Student: The target is a bacterial peptidase M24 domain-containing protein: MSQGAWVPTPDDLDHFRQVQRLAYTCCETIHGELRPGISEREAAALMKTWLQDHGVDDWFHQPFAWFGSRTSFKGFDGLRHLGGFNLAFYPGKQRLEEGMPFILDCAPTLGAYTADVGYSGALGHNLLQERLMDDLLIHRRTILDLVRERRPLAEVSQAVDRLCVIQGTLPRHKAYPFEVLAHRVEKLGNRRGPSVARFGVRNLYTLTRNALVTGKREGWSPLWSSGKRSEHPPTSGLWAVEPHLGLRGVGAKFEELLVVTEDDAYWLDDDLPHVRRWQARGLLPQAREAA
The starting minibinder is: MLFEVPKDKLNEFIAELLSKNNFEVIDVHSGDDDDDDDVSVRYIELNVSSDDDDDGDKEYYTLFIFIFDLDPDDDEYDVLVDSELE

Here is the predicted structure of the unmutated complex.
């Protein structure tokens, strides 16, 4: 099978890492500005302004914010919600209160490089949100291990599903289009000026068309799910991986870039908020342990 | 969202989509994607309104329905539905 798809150079990876760090810095900064009474629309606008102030001129999708029970995507199935892009995905009027969980999700494009990130937290403390963040650690580890073992991507997605059963949680990423666990990221070609689309129809159309055409012509999918389209080994490239757990109206996710090569895989960067959180909680060794 | 829709039920699918979301159609555009790929795609673009569940004010959306005919021998379309809040 041809592996003629785009593969990042080391310089490309450095640029993607910079954009991913910028996006997570945006989320951490806006987290520090969240106060009781801020709406989802206001939080999303803060992220958008912050990113524009830092040179972002385009997006894969505009920034999202989900507060409270909206972090779990409860009720996002059926025709009223238009699948993974139900109208409730857009930032709404819900206001943040003490103890509420939140998710900030942004996908800045800087130059030719896009990083889609998901950041989960709470205003103050929320024990269930904290538990879900802890639960995500084994998802991150399991995904990497199975990709390194060259397991079919449908099996990787099914292993995530099985972890949810063991943990008593629900895989809420299945509310996204194609029930996606991960999607392909590539360096963009020539691009002129900023494009602001609300989780844009153009981007979803392009992703869908590419998935269908690539599946037909090359036998692999730019989307990872537990279905038939993902019954193939890992394909070299760059992947935004986004497991999302839900339980009792609380949700938590991460979203970050995984580098896949012909015979190995590794997370693009370990200096990320969720990794630092796990290290601080004694759930992971410190970043320099392998020396 | 991506659906598998029987080719002879496409109009029924669209009608159900509008009804289930309480969309009132304001305007309609349609066309074809003329790319040279092996994938035939038609689209329907609907300007719609719906009441805001929280406030009762009208919200305005553009609803996009993309119809992929991947295999002429298949009896179903792959149908992508998406929307954009105006």

Tutor: All structures and outcomes here are computed predictions, untested by experiment.

Student: How does swapping D78F and S83A into the binder affect binding strength?

Tutor: Predicted strength is about the same, so the starting design remains the parent, our best so far. In the binder's fifth strand, F78 rests on the target's L212, where aspartate had no lasting partner. A83 turns a glancing contact into packing on the target's F85 and a backbone hydrogen bond to Y90. The pose shifts, and these contacts bring no net gain.

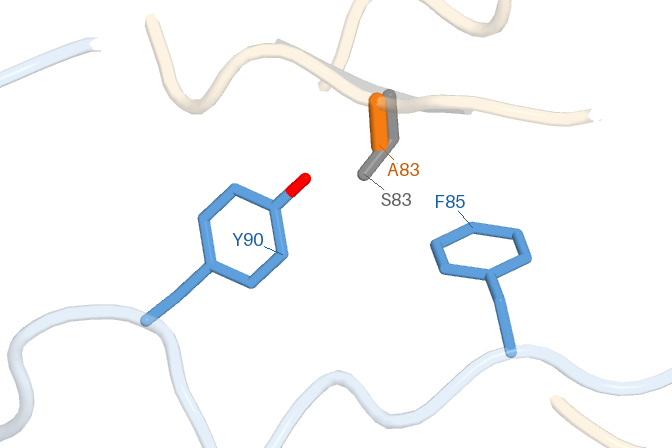
S83A beside target F85 and Y90, with the old binder overlaid on the new pose, the old side chain gray, the new orange and target residues blue. These views use one predicted model apiece and draw its polar contacts as dashes; only those that persist from model to model count as bonds in the text.

Student: Would you expect D33L with L80V to loosen the binder's hold?

Tutor: Yes, the predicted hold loosens, and no reliable pose emerges. In the parent, loop residue D33 hydrogen-bonds to the target's Y205, which leucine's side chain cannot do. L80, in strand five, lies against the target's L204, Y205 and T208, which valine may be too short to reach. Either swap could be responsible.

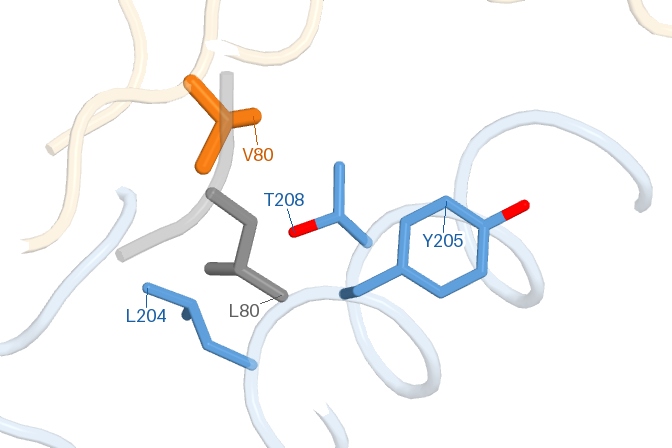
L80V with target L204, Y205 and T208.

Student: True or false: the E84D variant would outperform the parent.

Tutor: True, it is predicted to bind better, and it becomes the parent. E84, in strand five, only packed against the target's V201. The shorter aspartate hydrogen-bonds to the target's Q62 and forms a salt bridge with R198, which probably suits its charge better. Binder residues F3, E4 and L63 also gain contacts.

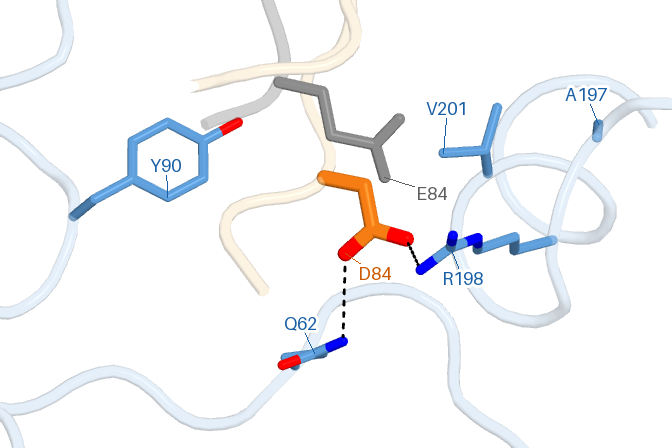
E84D among target Q62, Y90, A197, R198 and V201.

Student: True or false: the variant with E59D and L80T binds less tightly than the parent.

Tutor: True, far less tightly by prediction, with no dependable pose. E59, in strand four, had a salt bridge to the target's R41 that a shorter acid may struggle to keep. Threonine puts a smaller, polar group where L80 met the target's L204, Y205 and T208. Both variants that shrink L80 suffer, though each carries a second swap.

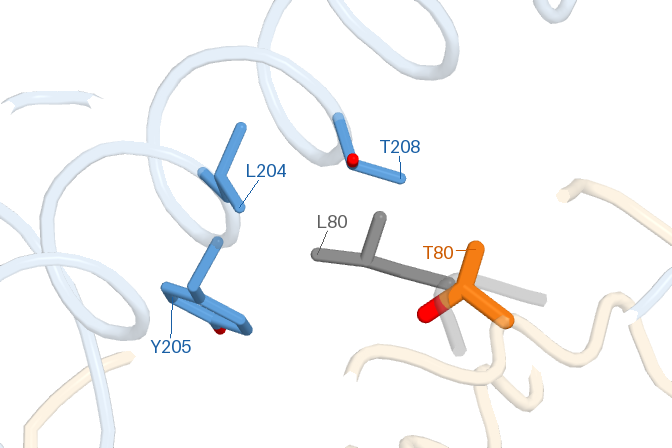
L80T with target L204, Y205 and T208.

Student: Does D84W weaken binding?

Tutor: Yes, in the prediction it does. Tryptophan leans on the target's Q62 but gives up the hydrogen bond to it and the salt bridge to R198. The pose moves, and the binder's M1 and F3 lose contacts. Bulk seems a poor substitute for negative charge here.

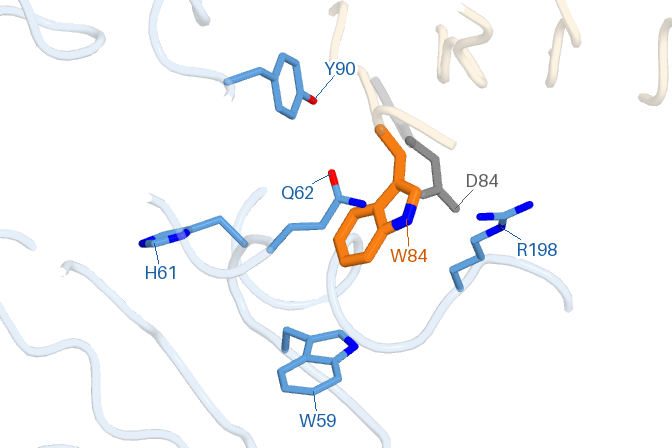
D84W among target W59, H61, Q62, Y90 and R198.

Student: Does F66Y leave affinity intact?

Tutor: No, predicted affinity drops. F66, in strand four, packs against the target's P194, V201 and Y205, while tyrosine keeps only Y205. The binder repositions, gaining a salt bridge to the target's K228 but losing contacts from its first three residues. The added hydroxyl probably fits poorly on this largely nonpolar patch.

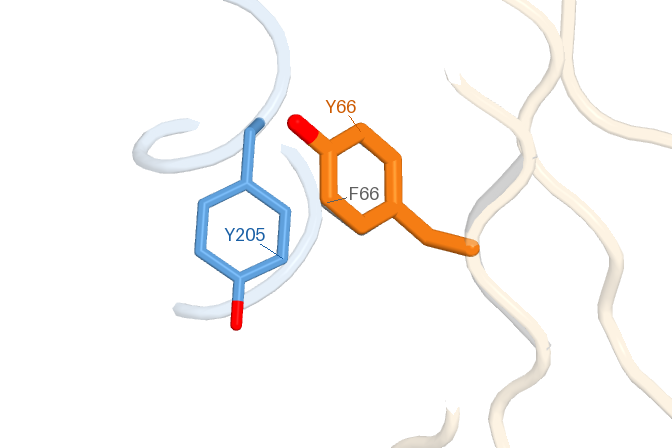
F66Y beside target Y205, with the old binder overlaid on the new pose.

Student: What is the impact of L2V on binding strength?

Tutor: Predicted strength decreases. L2, in the first strand, spans the target's F178, T208 and L212, but valine reaches only F178. The binder's neighboring F3 and E4 lose packing too, suggesting that leucine's length helps seat this strand.

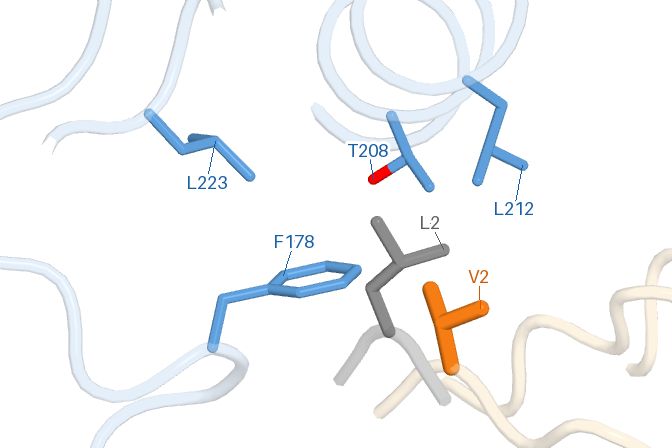
L2V with target F178, T208, L212 and L223.

Student: Would you expect E4I with E59Q to loosen the hold?

Tutor: Yes, the modelled hold loosens, and the binder's placement becomes uncertain. E4 packed on the target's F178 and paired with its R229, while E59 paired with its R41. Both replacements are uncharged, so losing salt bridges is a likely cause, though I cannot say which matters more.

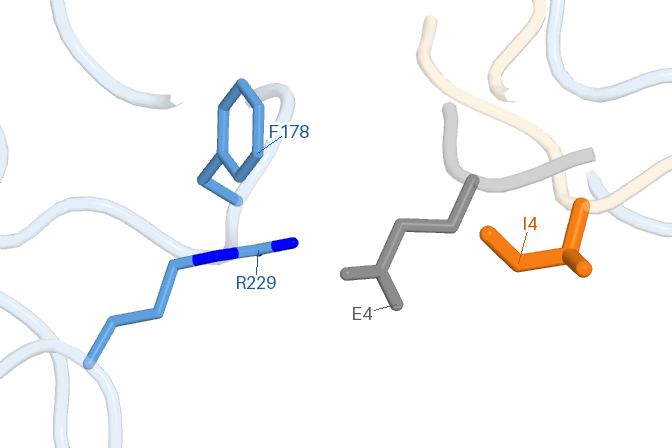
E4I with target F178 and R229.

Student: True or false: the variant with E45F and D84E would outperform the parent.

Tutor: True, by a wide predicted margin, and it becomes the new parent. E45, in strand three, only grazed the target's V196, whereas phenylalanine covers P194, V196 and A197, a nonpolar stretch of loop well suited to a ring. Position 84 returns to glutamate, dropping the hydrogen bond to the target's Q62 but keeping the R198 salt bridge. Since glutamate there fared worse earlier, F45 is the likelier source of the gain, although it is not tested alone.

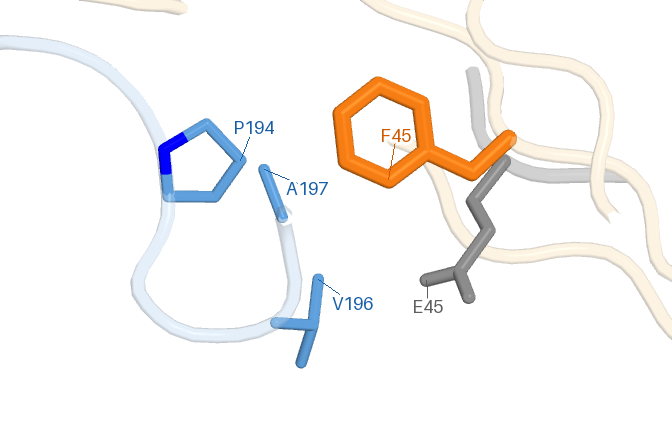
E45F with target P194, V196 and A197.

Student: True or false: the variant with F64L and E86N binds less tightly than the parent.

Tutor: True, it is expected to bind much less tightly. L64, in strand four, keeps phenylalanine's contact with the target's V201 and adds F199. At the binder's tail, N86 loses glutamate's salt bridge to the target's R198 and finds no stable partner. That lost charge may matter, but so may the lost ring.

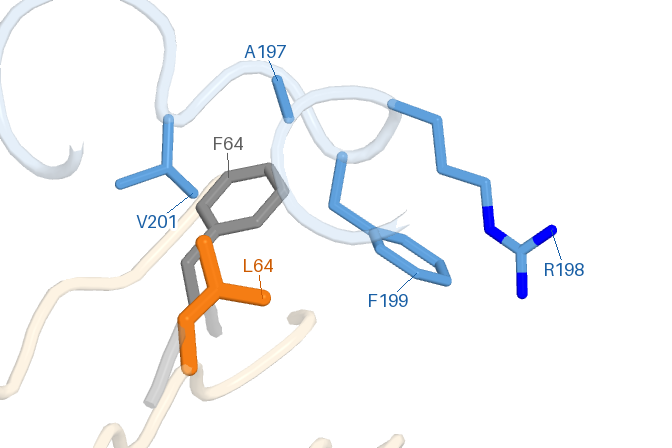
F64L with target A197, R198, F199 and V201.

Student: Does L63F weaken binding?

Tutor: Yes, predicted binding weakens sharply. L63, in strand four, only brushes the target's F85, and phenylalanine makes no consistent target contact. The binder's M1 and L2 also lose packing. So small a direct change hardly explains the drop; perhaps the ring disturbs the binder's own core.

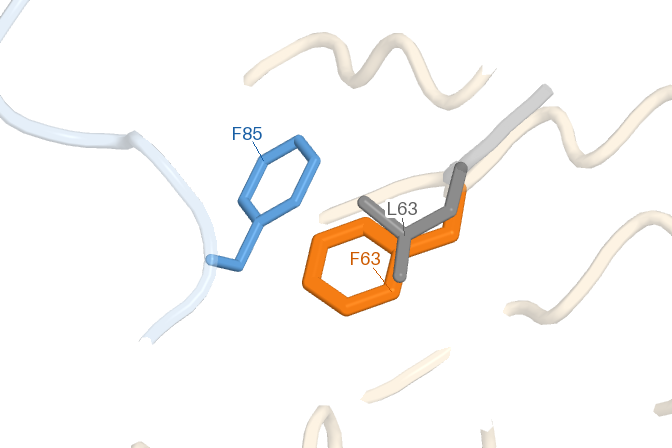
L63F near target F85.

Student: Does L85S leave affinity intact?

Tutor: No, computed affinity falls steeply. The binder's L85, in strand five, lightly touches the target's R41, and serine lightly touches L87 instead. The pose shifts, and the binder's M1 comes away from the target's F85, F89 and P177. Leucine's own contact explains little, so its role may be indirect.

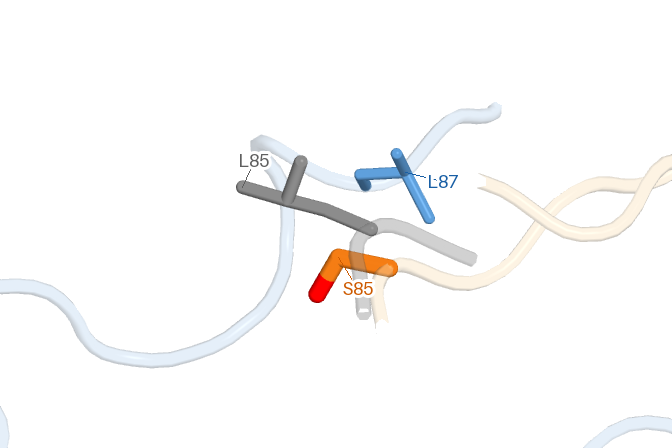
L85S near target L87, with the old binder overlaid on the new pose.

Student: How does F66L affect binding strength?

Tutor: Predicted strength decreases greatly, and no convincing pose remains. In this parent, F66 sits against the target's V201 and Y205. Leucine is hydrophobic too, but lacks the flat ring. Taken with the tyrosine variant, this suggests the site needs both phenylalanine's shape and its nonpolar character.

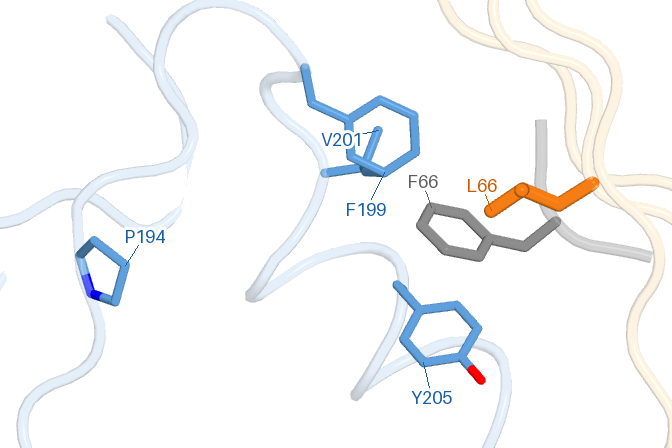
F66L with target P194, F199, V201 and Y205.

Student: Would you expect E4L with N21W to loosen the hold?

Tutor: Yes, the predicted hold loosens considerably. L4 keeps neither glutamate's packing on the target's F178 nor its salt bridge to R229. N21, in the binder's helix, hydrogen-bonded to the backbone of the target's F85 and L87; tryptophan packs on both and on L79, but loses those bonds. Greasy side chains seem unable to replace these polar links, though the blame cannot be divided.

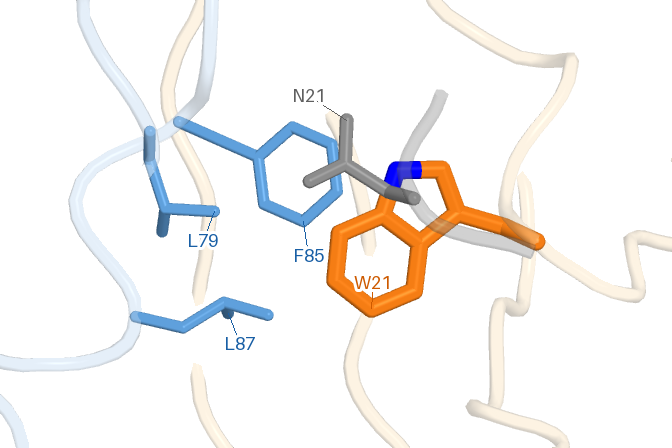
N21W with target L79, F85 and L87, with the old binder overlaid on the new pose.

Student: True or false: the variant with F68Y and L70I would outperform the parent.

Tutor: False, it is predicted to underperform badly. Y68, in strand four, keeps packing on the target's Y205, R209 and L212, adding T208 and a hydrogen bond to the Y205 backbone. In the following loop, I70 extends leucine's contact with the target's L212 to V213 and K216. Those gains do not explain the result. Elsewhere, the binder's N21 and S83 each lose a hydrogen bond, which may contribute.

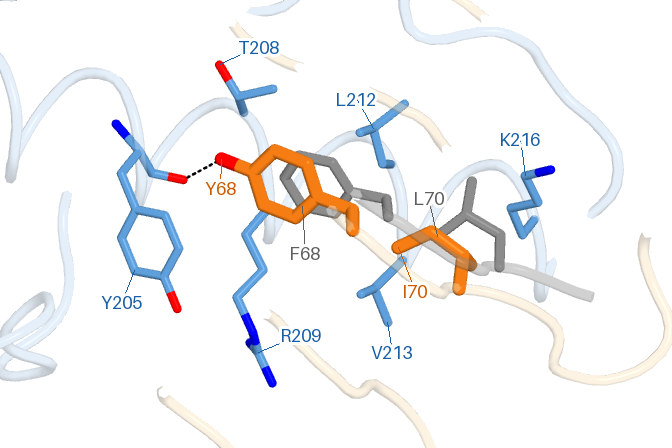
F68Y and L70I along target Y205, T208, R209, L212, V213 and K216.

Student: True or false: the variant with L17I and S83A binds less tightly than the parent.

Tutor: False, it is predicted to bind more tightly, and both swaps are kept. Helix position 17 packs on the target's F85 before and after. A83, like serine in this parent, packs on F85 and bonds through its backbone to the target's Y90. The binder's L63 gains packing on F85 too. A snugger fit around that ring is plausible, but the contacts change little, and neither swap is isolated.

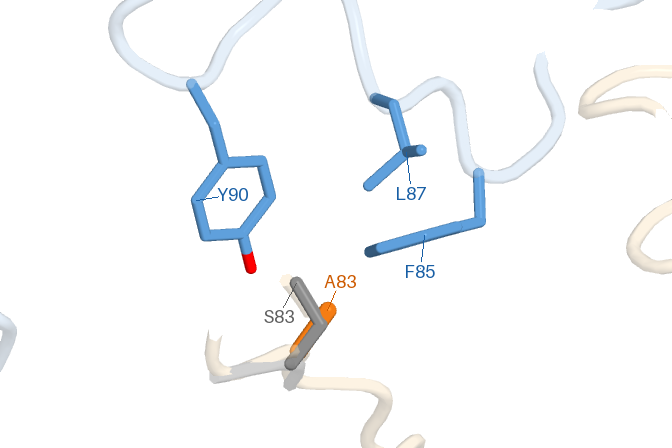
S83A with target F85, L87 and Y90.

Student: Which design is best overall?

Tutor: That last variant, which carries L17I, E45F and S83A, with position 84 back at glutamate. It is predicted to bind far better than the start, with a confidently modelled interface: MLFEVPKDKLNEFIAEILSKNNFEVIDVHSGDDDDDDDVSVRYIFLNVSSDDDDDGDKEYYTLFIFIFDLDPDDDEYDVLVDAELE

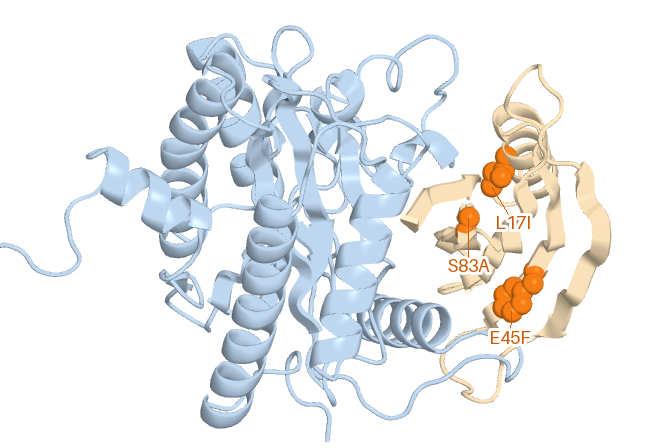
The final complex, with the target pale blue, the binder pale orange and side chains that differ from the start as orange spheres.

Student: What does this target want from a binder?

Tutor: The predictions favor well-fitted nonpolar side chains on several patches. The target's F85 is surrounded by binder residues including M1, F3, I17, L63 and A83. The target helix from V201 to L212 takes the binder's F64, F66, F68, L2 and L80, with the clearest evidence for phenylalanine at 66 and leucine at 2. The target loop from P194 to A197 appears to welcome phenylalanine at binder position 45.

They also favor acids facing the target's arginines: E4 for R229, E59 for R41, and positions 84 and 86 for R198. The binder's N21 and D33 supply hydrogen bonds, to the target's backbone and Y205 respectively. Most of this polar evidence comes from paired swaps, so it is less certain.

The predictions argue against shortening the packing leucines, removing those charges or adding hydroxyls to the binder's strand-four rings. They also discourage phenylalanine at 63 and serine at 85, two binder positions that appear to matter despite their light contact with the target.